# Editing a nanobody against 3-demethoxyubiquinol 3-hydroxylase

The target, 3-demethoxyubiquinol 3-hydroxylase from Alphaproteobacteria: MDFKERTLNKERIEEIIRVDHAGEHGATAIYKGTLDILNLYGDEETKRIIKEMAEGEKKHVNEFNKLIKDRSIRPTALLPFWKITGYSLGALSAIYGKQAIMACTEAVEEVIDKHYSNQIEELEESGFEKDLLESIKEFHAEEVEHETIARQEGGEASPFISFFKDVVRFGCRGAIKISEKI

The starting nanobody: QVQLQESGGGLVQAGGSLRLSCTTSGFTSDYYVISWFRQAPGEEREFVGAIFVSTSYKYYADSVKGRFTISRDNAKNTFYLQMNSLKTEDTAVYYCAAARYGVADFLPPEQYDYWGQGTQVTVSS

The two are predicted to dock like this:
């Protein structure tokens, strides 16, 4: 059981790349949904913050797109669904305002933070895939910065916002588990 | 190795302005935080403001918000603290500090691994 989890074979590396590819596309879709609404009636400071985060995600998406292509890895079959769901989540958050936007971002980045941390530990123990490990470490550090910024800008959560964050966390964890395999 | 050096401190009249510089070297990526702290005699270090380098996100303590501005000169790896409308309460040794990784809480000084030597700012009435 645990020994299988520590063995890095081609199949496990493909699962890591598949789920991270799905996650980065999902995050990009969330930011796009948020920005499309903010361009209509958002305040300029919130728009600037989210735009900078979205620009950072482009580097991540481009790297995983390249890995998918170069290694002939099947992307998750659910990618279009996660993109549509992510866009909708981002847009709905922005309709509800800055607190919902930052809560959504914090919740998503918190799940990604944990997810990347687990992958980093797994890759370090194996000693394989040094270039992939380096990329994931860099992306992890940036996602932690996004999480920290969102937490700071979101302020104290209302009961509604707290429940919203819980729903987002559960949804993201589920999407990650499904996207590794499918 | 990461190194930080402050400059630009001095004596200024209340209501005046002063610009501090923090010259950085040794960073290998854009995911770090540069922050300014200050310390008056007999007091603990107080957070002044921060810039997240990768996103250019800036955050200021309430006591300086609207009066102090952080900026960056990318060509020289230098960060500035522009201090306007200075008050006698702003008198302190000002430090720049860096955390090389994303930090969960960037306000406490304990989160910062790298510090400059400090520069004295004195605001007279």
């Amino acid at each position: 059981m645990d020994f299988k989890e520590r063995t890095l074979n081609k199949e496990r590396i493909e699962e890591i790349i598949r789920v991270d590819h799905a996650g980065e596309h999902g995050a990009t879709a969330i930011y796009k949904g948020t920005l499309d609404i903010l361009n209509l009636y958002g305040d300029e400071e919130t728009k600037r913050i989210i735009k900078e985060m979205a620009e950072g995600e482009k580097k991540h998406v481009n790297e995983f797109n390249k890995l998918i292509k170069d290694r002939s890895i099947r992307p998750t079959a659910l990618l279009p669904f996660w993109k549509i769901t992510g866009y909708s989540l981002g847009a709905l958050s922005a309709i509800y305002g800055k607190q919902a936007i930052m809560a959504c971002t914090e919740a998503v980045e918190e799940v990604i933070d944990k997810h990347y941390s687990n992958q980093i530990e797994e890759l370090e123990e194996s000693g394989f895939e040094k270039d992939l490990l380096e990329s994931i470490k860099e992306f992890h550090a940036e996602e932690v910065e996004h999480e920290t910024i969102a937490r700071q800008e979101g302020g104290e959560a209302s009961p509604f916002i707290s429940f919203f964050k819980d729903v987002v966390r559960f949804g993201c964890r589920g999407a990650i588990k499904i996207s590794e395999k499918i | 190795q990461v190194q930080l050096q402050e400059s630009g401190g001095g004596l200024v009249q209340a209501g005046g302005s002063l610009r501090l510089s923090c010259t950085t070297s040794g960073f290998t990526s854009d995911y770090y935080v540069i922050s300014w702290f200050r310390q008056a005699p007999g007091e603990e270090r107080e957070f002044v403001g921060a810039i997240f380098v990768s996103t250019s996100y800036k955050y200021y303590a309430d006591s300086v918000k609207g009066r102090f501005t952080i900026s960056r000169d990318n060509a020289k790896n230098t960060f500035y603290l522009q201090m306007n409308s200075l008050k006698t309460e702003d008198t302190a040794v000002y430090y720049c500090a860096a955390a090389r990784y994303g930090v969960a809480d960037f306000l406490p000084p304990e989160q910062y691994d790298y510090w400059g030597q400090g520069t004295q700012v004195t605001v007279s009435s």

The site was helical. The target stretch from Ala141 to Glu153 mixed glutamates with nonpolar surface at Val144, Thr148 and Ile149, and Ile49, Glu52 and Met53 lay nearby. The nanobody initially met it mostly through CDR2, its second binding loop, with help from CDR1 and CDR3. Residues are numbered sequentially along each chain, without an antibody scheme.

All structures and changes in binding described here were predicted, not measured. Each variant was made from, and compared with, the incumbent, the best design at that point.

## p.Phe52Tyr, p.Arg100Lys, p.Ala104Pro and p.Phe106Leu

The binder's Phe52 rested against target Glu145, Thr148 and Ile149, and its Phe106 against Thr148 and Gln152. Its Ala104 only grazed the target, and Arg100 had no lasting contact. Replacing all four gave a variant far inferior by the score.

Pro104 gained a backbone hydrogen bond to target Thr148, but Tyr52 kept only Glu145 and Leu106 lost its hold. Reduced aromatic packing was a plausible cause, though no edit was isolated.

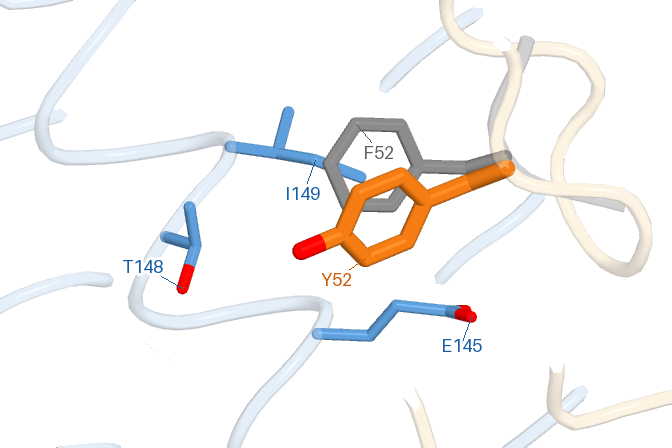
The p.Phe52Tyr edit, with the old side chain gray, the new one orange, and target Glu145, Thr148 and Ile149 blue. Throughout, dashed lines are the polar contacts of just the one model drawn; some don't hold up in repeat predictions, and the text doesn't count them.

## p.Ala104Tyr

Here Ala104 in CDR3, which brushed target Thr148 and Arg151, was changed alone. The variant was far superior by the score and became the incumbent.

Tyr104 lay against target Asp113 and Val144 and hydrogen-bonded to Asp113. Tyrosine probably suited this mixed patch because its ring could cover surface beyond alanine's reach while its hydroxyl could partner a carboxylate.

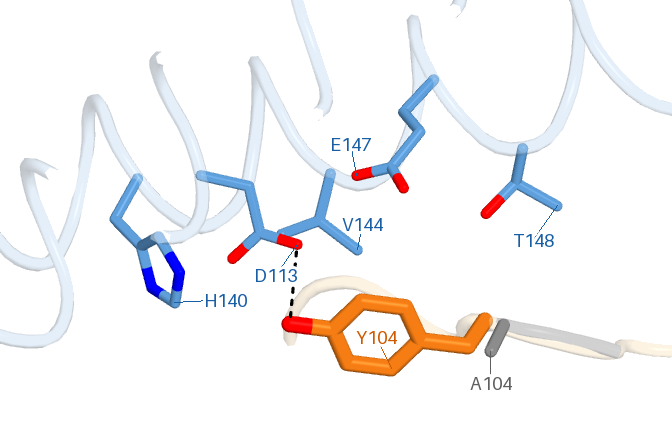
The p.Ala104Tyr edit among target Asp113, His140, Val144, Glu147 and Thr148.

## p.Tyr32Phe

This edit removed the hydroxyl from Tyr32, a CDR1 residue in glancing contact with target Glu145. By the score the variant was about level with the incumbent, and it was not kept. Phe32 made the same faint contact, suggesting that the hydroxyl contributed little in this pose.

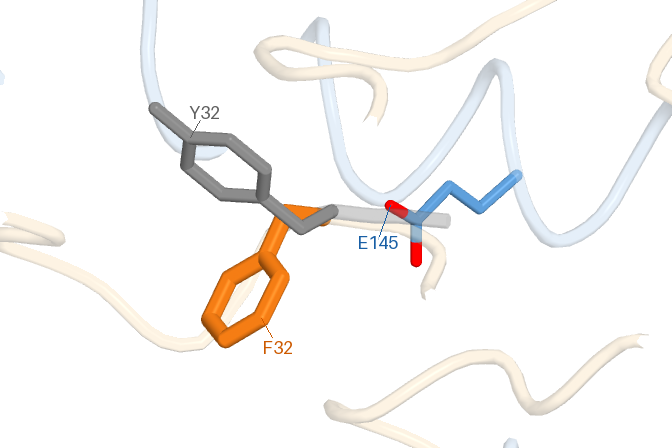
The p.Tyr32Phe edit beside target Glu145.

## p.Phe52Trp, p.Tyr101Glu, p.Gly102Thr and p.Tyr104Leu

These edits replaced two well-seated binder rings, Phe52 over target Glu145, Thr148 and Ile149, and Tyr104 over Asp113 and Val144. The binder's Tyr101 and Gly102 had only skimmed the surface around target Ala141. The result was far inferior.

The variant could not be placed reliably, so contacts offered no explanation. Crowding by tryptophan, loss of the tyrosine's hydrogen bond and added negative charge near an acidic surface were all possibilities.

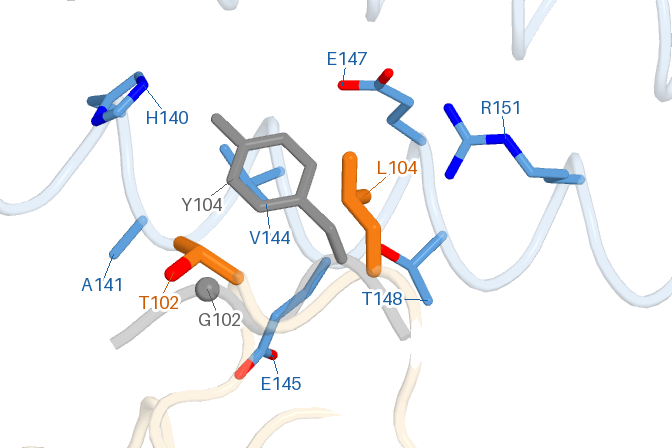
The p.Tyr104Leu and p.Gly102Thr edits, superimposed on the incumbent's pose, near target Ala141, Val144, Glu145 and Thr148.

## p.Tyr31Leu, p.Tyr57Leu, p.Gly102Pro and p.Phe106Ile

In the incumbent, Tyr31 of CDR1 hydrogen-bonded to target Lys59, Glu138 and Glu142, while Tyr57 of CDR2 covered target Ile49 and Ile149 and bonded to Glu153. In CDR3, Gly102 made slight contact and Phe106 met target Thr148 and Gln152. Changing the four together proved far inferior by the score.

The binder shifted, and Pro102 reached target Ala141. However, Leu31 disengaged, Leu57 retained only target Ile149, and Ile106 only Thr148. The new contacts apparently could not repay the lost packing and hydrogen bonds.

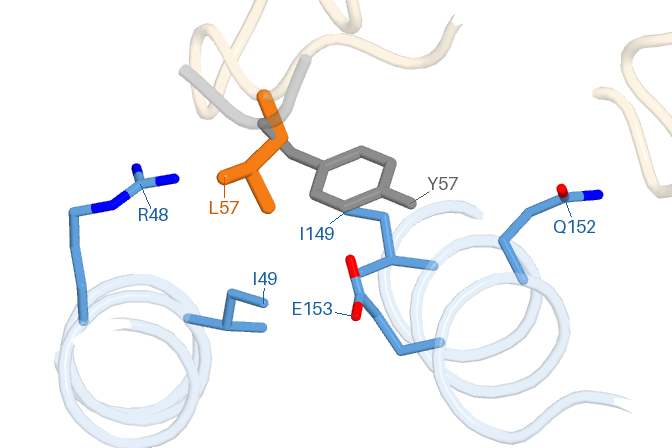
The p.Tyr57Leu edit with target Arg48, Ile49, Ile149, Gln152 and Glu153.

## p.Tyr57Met and p.Phe106Ile

Two binder rings were exchanged for nonaromatic chains: Tyr57, on target Ile49, Ile149 and Glu153, and Phe106, on target Thr148 and Gln152. This pair was far inferior to the incumbent. No dependable pose emerged, perhaps because two supports at the same end of the site were altered at once.

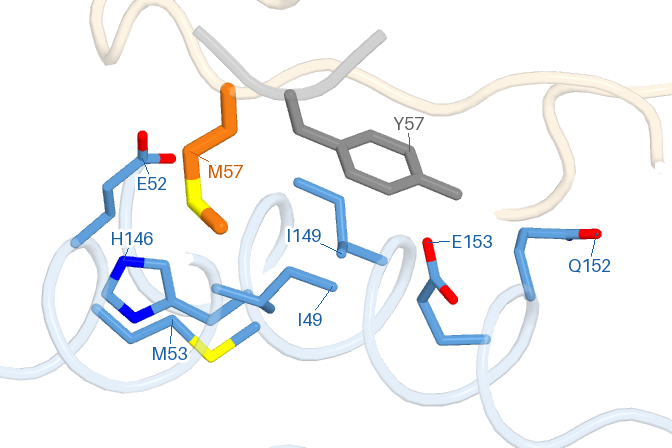
The p.Tyr57Met edit near target Ile49, Glu52, Met53, Ile149 and Glu153.

## p.Tyr32Phe and p.Phe106Ile

The binder's Tyr32, at the fringe of target Glu145, was edited along with Phe106, which spanned target Thr148 and Gln152. The variant came out inferior by the score.

Phe32 remained peripheral, and Ile106 held target Gln152 but not Thr148. Since p.Tyr32Phe alone had been neutral, the shorter reach of isoleucine was the likelier cause.

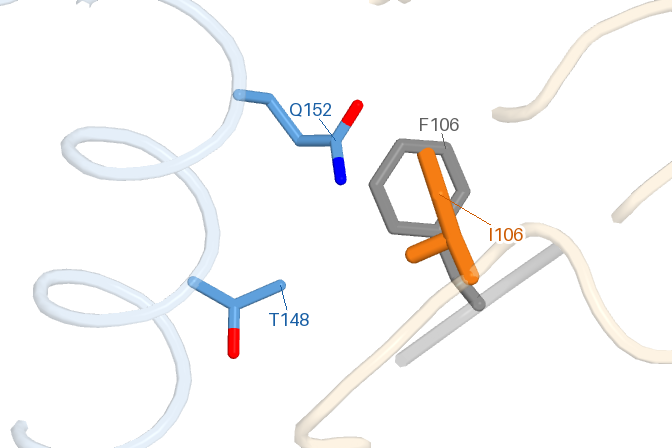
The p.Phe106Ile edit beside target Thr148 and Gln152.

## p.Ser54Ala and p.Tyr57Met

Both edits removed a CDR2 hydroxyl. Ser54 had hydrogen-bonded to target Glu145, and Tyr57 to Glu153 while also covering Ile49 and Ile149. By the score this variant was inferior, so the incumbent stayed.

In a shifted pose, Ala54 nestled against target Ala141 and Glu142 and bonded to Glu145 through its backbone. The binder's Thr55 also gained bonds to Glu145, and Met57 reached target Glu52, Met53 and Ile149. Meanwhile the binder's Tyr31 lost its packing on Glu138 and Glu142 and its bond to Glu142, which may have outweighed those gains.

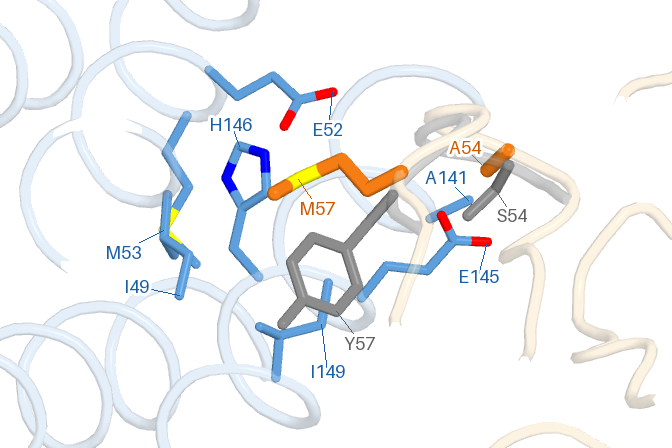
The p.Tyr57Met and p.Ser54Ala edits, with the old binder superimposed on the new pose, near target Glu52, Met53, Ala141, Glu145 and Ile149.

## p.Tyr31Leu, p.Tyr57Met, p.Tyr101Glu and p.Tyr104Pro

Four binder tyrosines were replaced. Tyr101 had merely brushed target Ala141, but the others made hydrogen bonds: Tyr31 to target Lys59, Glu138 and Glu142, Tyr57 to Glu153, and Tyr104 to Asp113. The combination was far inferior.

The pose moved, and Met57 again found target Glu52, Met53 and Ile149. Leu31 and Glu101 had no stable partners, and Pro104 hardly met the target. Giving up the previously valuable Tyr104 probably contributed.

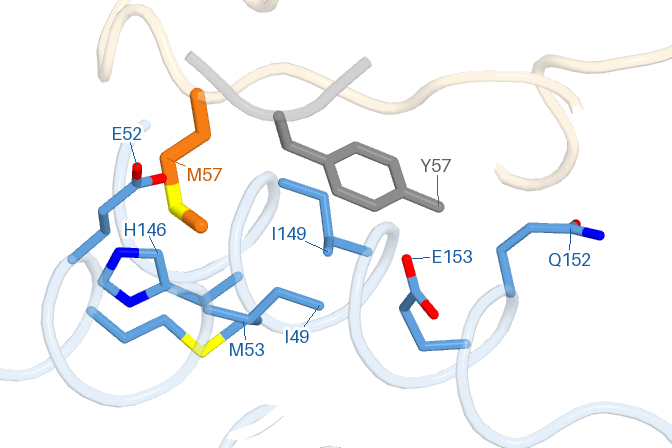
The p.Tyr57Met edit among target Ile49, Glu52, Met53, His146 and Ile149.

## p.Tyr31Lys and p.Phe106Thr

Lysine replaced the binder's Tyr31, the partner of target Lys59, Glu138 and Glu142, and threonine replaced Phe106 over target Thr148 and Gln152. The score placed this variant far below the incumbent.

Lys31 formed a salt bridge with target Glu142 but also sat near the positive Lys59. Thr106 made scant contact, and CDR2 lost packing on target Ile49 and Ile149. Repulsion and looser packing likely cost more than the salt bridge returned.

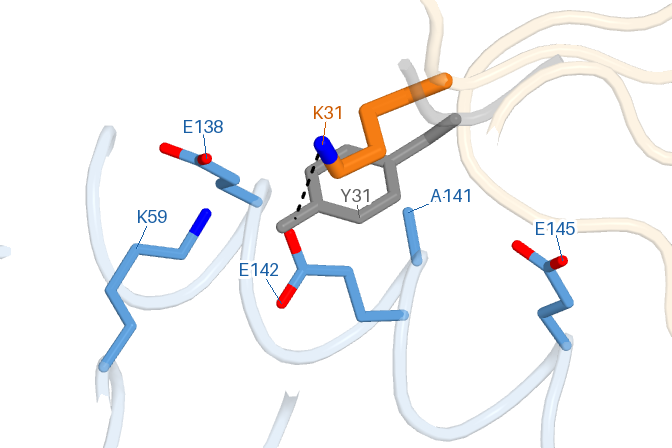
The p.Tyr31Lys edit with target Lys59, Glu138, Ala141, Glu142 and Glu145.

## p.Tyr31Leu, p.Tyr32Phe, p.Ser54Ala and p.Tyr57Met

The earlier CDR2 pair, replacing Ser54 at target Glu145 and Tyr57 at Ile49, Ile149 and Glu153, returned with two CDR1 edits. These replaced Tyr31, bonded to target Lys59, Glu138 and Glu142, and the lightly engaged Tyr32. The variant was superior by the score, and all four edits joined Tyr104 in the new incumbent.

The binder settled differently, with Phe32 now against target Val144, Glu145 and Thr148, and Met57 against Glu52, Met53 and Ile149. The backbones of binder Val53, Ala54 and Thr55 all hydrogen-bonded to target Glu145. Leu31 had no lasting contact, and Tyr104 lost its bond to target Asp113.

The CDR2 pair had been inferior by itself, so the CDR1 edits made the difference, although their shares were not separated. They may have let CDR1 fit the pose that the edited CDR2 preferred.

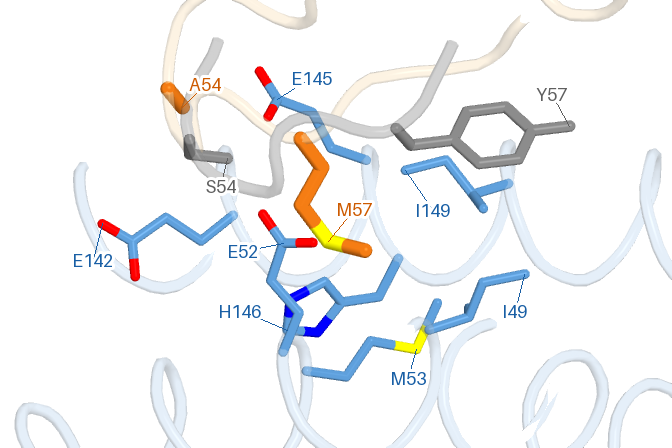
The p.Tyr57Met and p.Ser54Ala edits near target Glu52, Met53, Glu142, Glu145 and Ile149.

## p.Phe106Ile

The new incumbent's Phe106, still lying on target Thr148 and Gln152, was changed alone. This variant was far inferior by the score and yielded no trustworthy pose. With the rest of CDR3 as it stood, the ring seemed to provide support that a smaller, branched side chain could not.

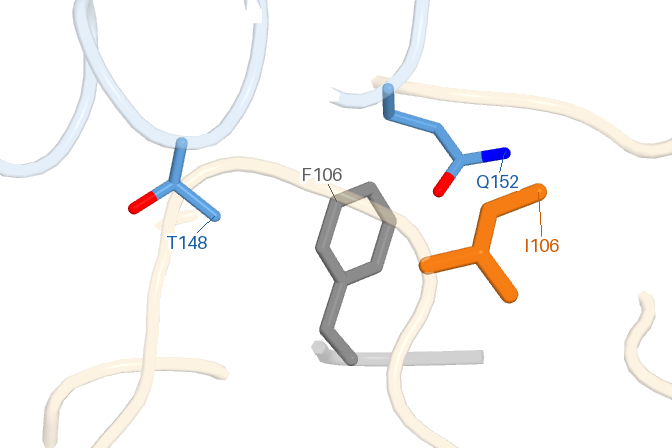
The p.Phe106Ile edit, superimposed on the incumbent's pose, beside target Thr148 and Gln152.

## p.Thr55Lys

Thr55 in CDR2 touched target Glu142 and bonded to Glu145 through both backbone and side chain. Lysine in its place was far inferior.

Lys55 kept the backbone bond but lost the side-chain bond and formed no salt bridge. The binder's Val53 also lost its bond to target Glu145. A short, well-placed hydroxyl apparently mattered more here than a charge complementary to the surface.

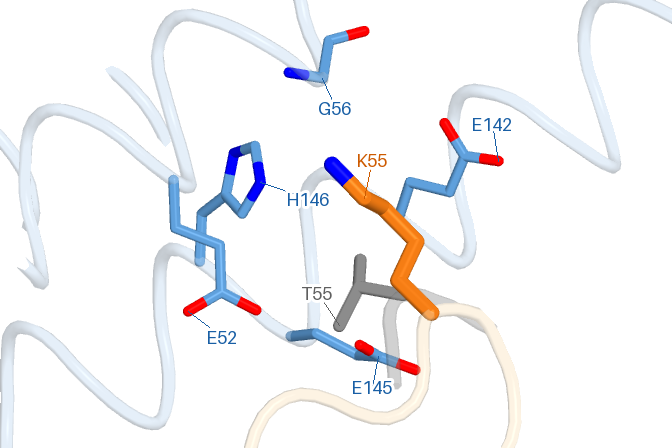
The p.Thr55Lys edit among target Glu52, Gly56, Glu142, Glu145 and His146.

## p.Gly102Pro and p.Phe106Ile

The binder's Gly102, by now without a stable contact, was edited together with Phe106, on target Thr148 and Gln152. By the score the pair was superior, and both edits were carried forward.

Pro102 pressed against target Val144, Ile106 kept Gln152, and the binder's Asp105 gained a hydrogen bond to Gln152 as its Leu107 lost contact there. Because p.Phe106Ile alone had been far inferior on the same incumbent, proline accounted for the reversal. It may have both added packing and stiffened CDR3 in a shape that accommodated isoleucine. Context seemed to matter, since the same pair had appeared in an earlier, far inferior variant.

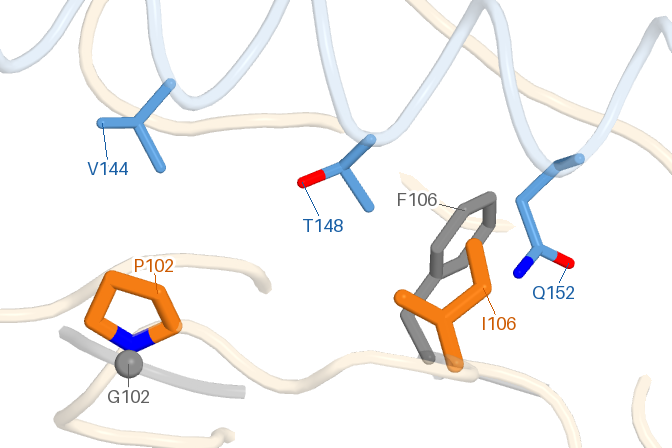
The p.Phe106Ile and p.Gly102Pro edits with target Val144, Thr148 and Gln152.

## p.Phe32Leu and p.Met57Ile

Branched side chains replaced the binder's Phe32, on target Val144, Glu145 and Thr148, and its Met57, on Glu52, Met53 and Ile149. The variant was inferior by the score and was set aside.

Leu32 retained only target Glu145, and Ile57 no longer reached Met53. The binder's Tyr101 took over from Pro102 at target Val144. Both replacements were still hydrophobic, which suggested that shape and reach mattered.

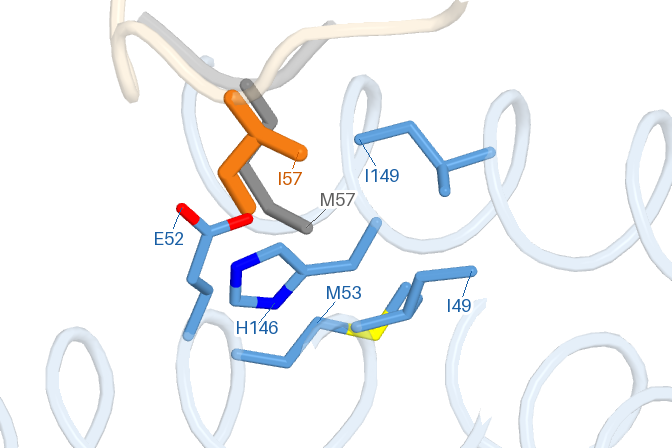
The p.Met57Ile edit near target Ile49, Glu52, Met53, His146 and Ile149.

## The resulting design

The best design carried p.Tyr31Leu, p.Tyr32Phe, p.Ser54Ala, p.Tyr57Met, p.Gly102Pro, p.Ala104Tyr and p.Phe106Ile. It was far superior to the start by the score, with a confidently predicted interface.

Its sequence: QVQLQESGGGLVQAGGSLRLSCTTSGFTSDLFVISWFRQAPGEEREFVGAIFVATSMKYYADSVKGRFTISRDNAKNTFYLQMNSLKTEDTAVYYCAAARYPVYDILPPEQYDYWGQGTQVTVSS

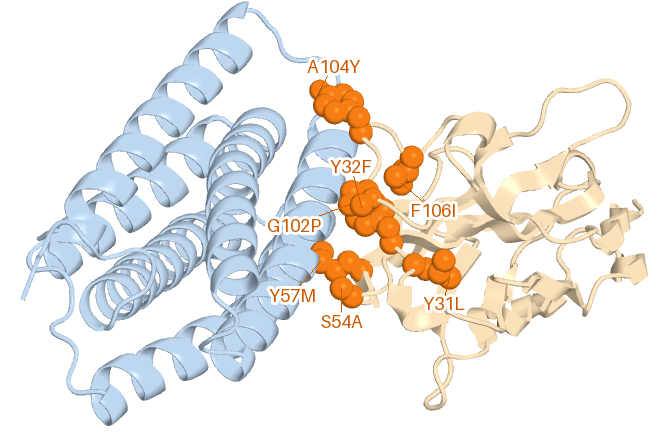
The whole final complex, with the target pale blue, the binder pale orange and the side chains that differ from the start as orange spheres.

## What this target wants from a binder

The predictions favored a CDR2 fitted closely around target Glu145, with backbone hydrogen bonds from binder positions 53 to 55, a small alanine at 54 and threonine's hydroxyl at 55. Nonpolar packing surrounded this polar center. The binder's aromatic Phe32 and Phe52 together covered target Val144, Thr148 and Ile149, and its long, flexible Met57 reached target Met53.

In CDR3 they favored tyrosine at 104, which finished against target Arg151, and proline at 102 over target Val144. Position 106 called for a hydrophobic side chain, with isoleucine favored only alongside that proline. The binder's Tyr59 and Asp105 also engaged target Gln152, and framework Lys65 formed a salt bridge with target Glu45, though none of these three was tested by editing.

The predictions argued against lysine at binder position 55, and every variant that added a charge was far inferior, although most carried other edits too. They also generally disfavored trading contacting rings for smaller side chains, unless accompanying edits supplied new packing.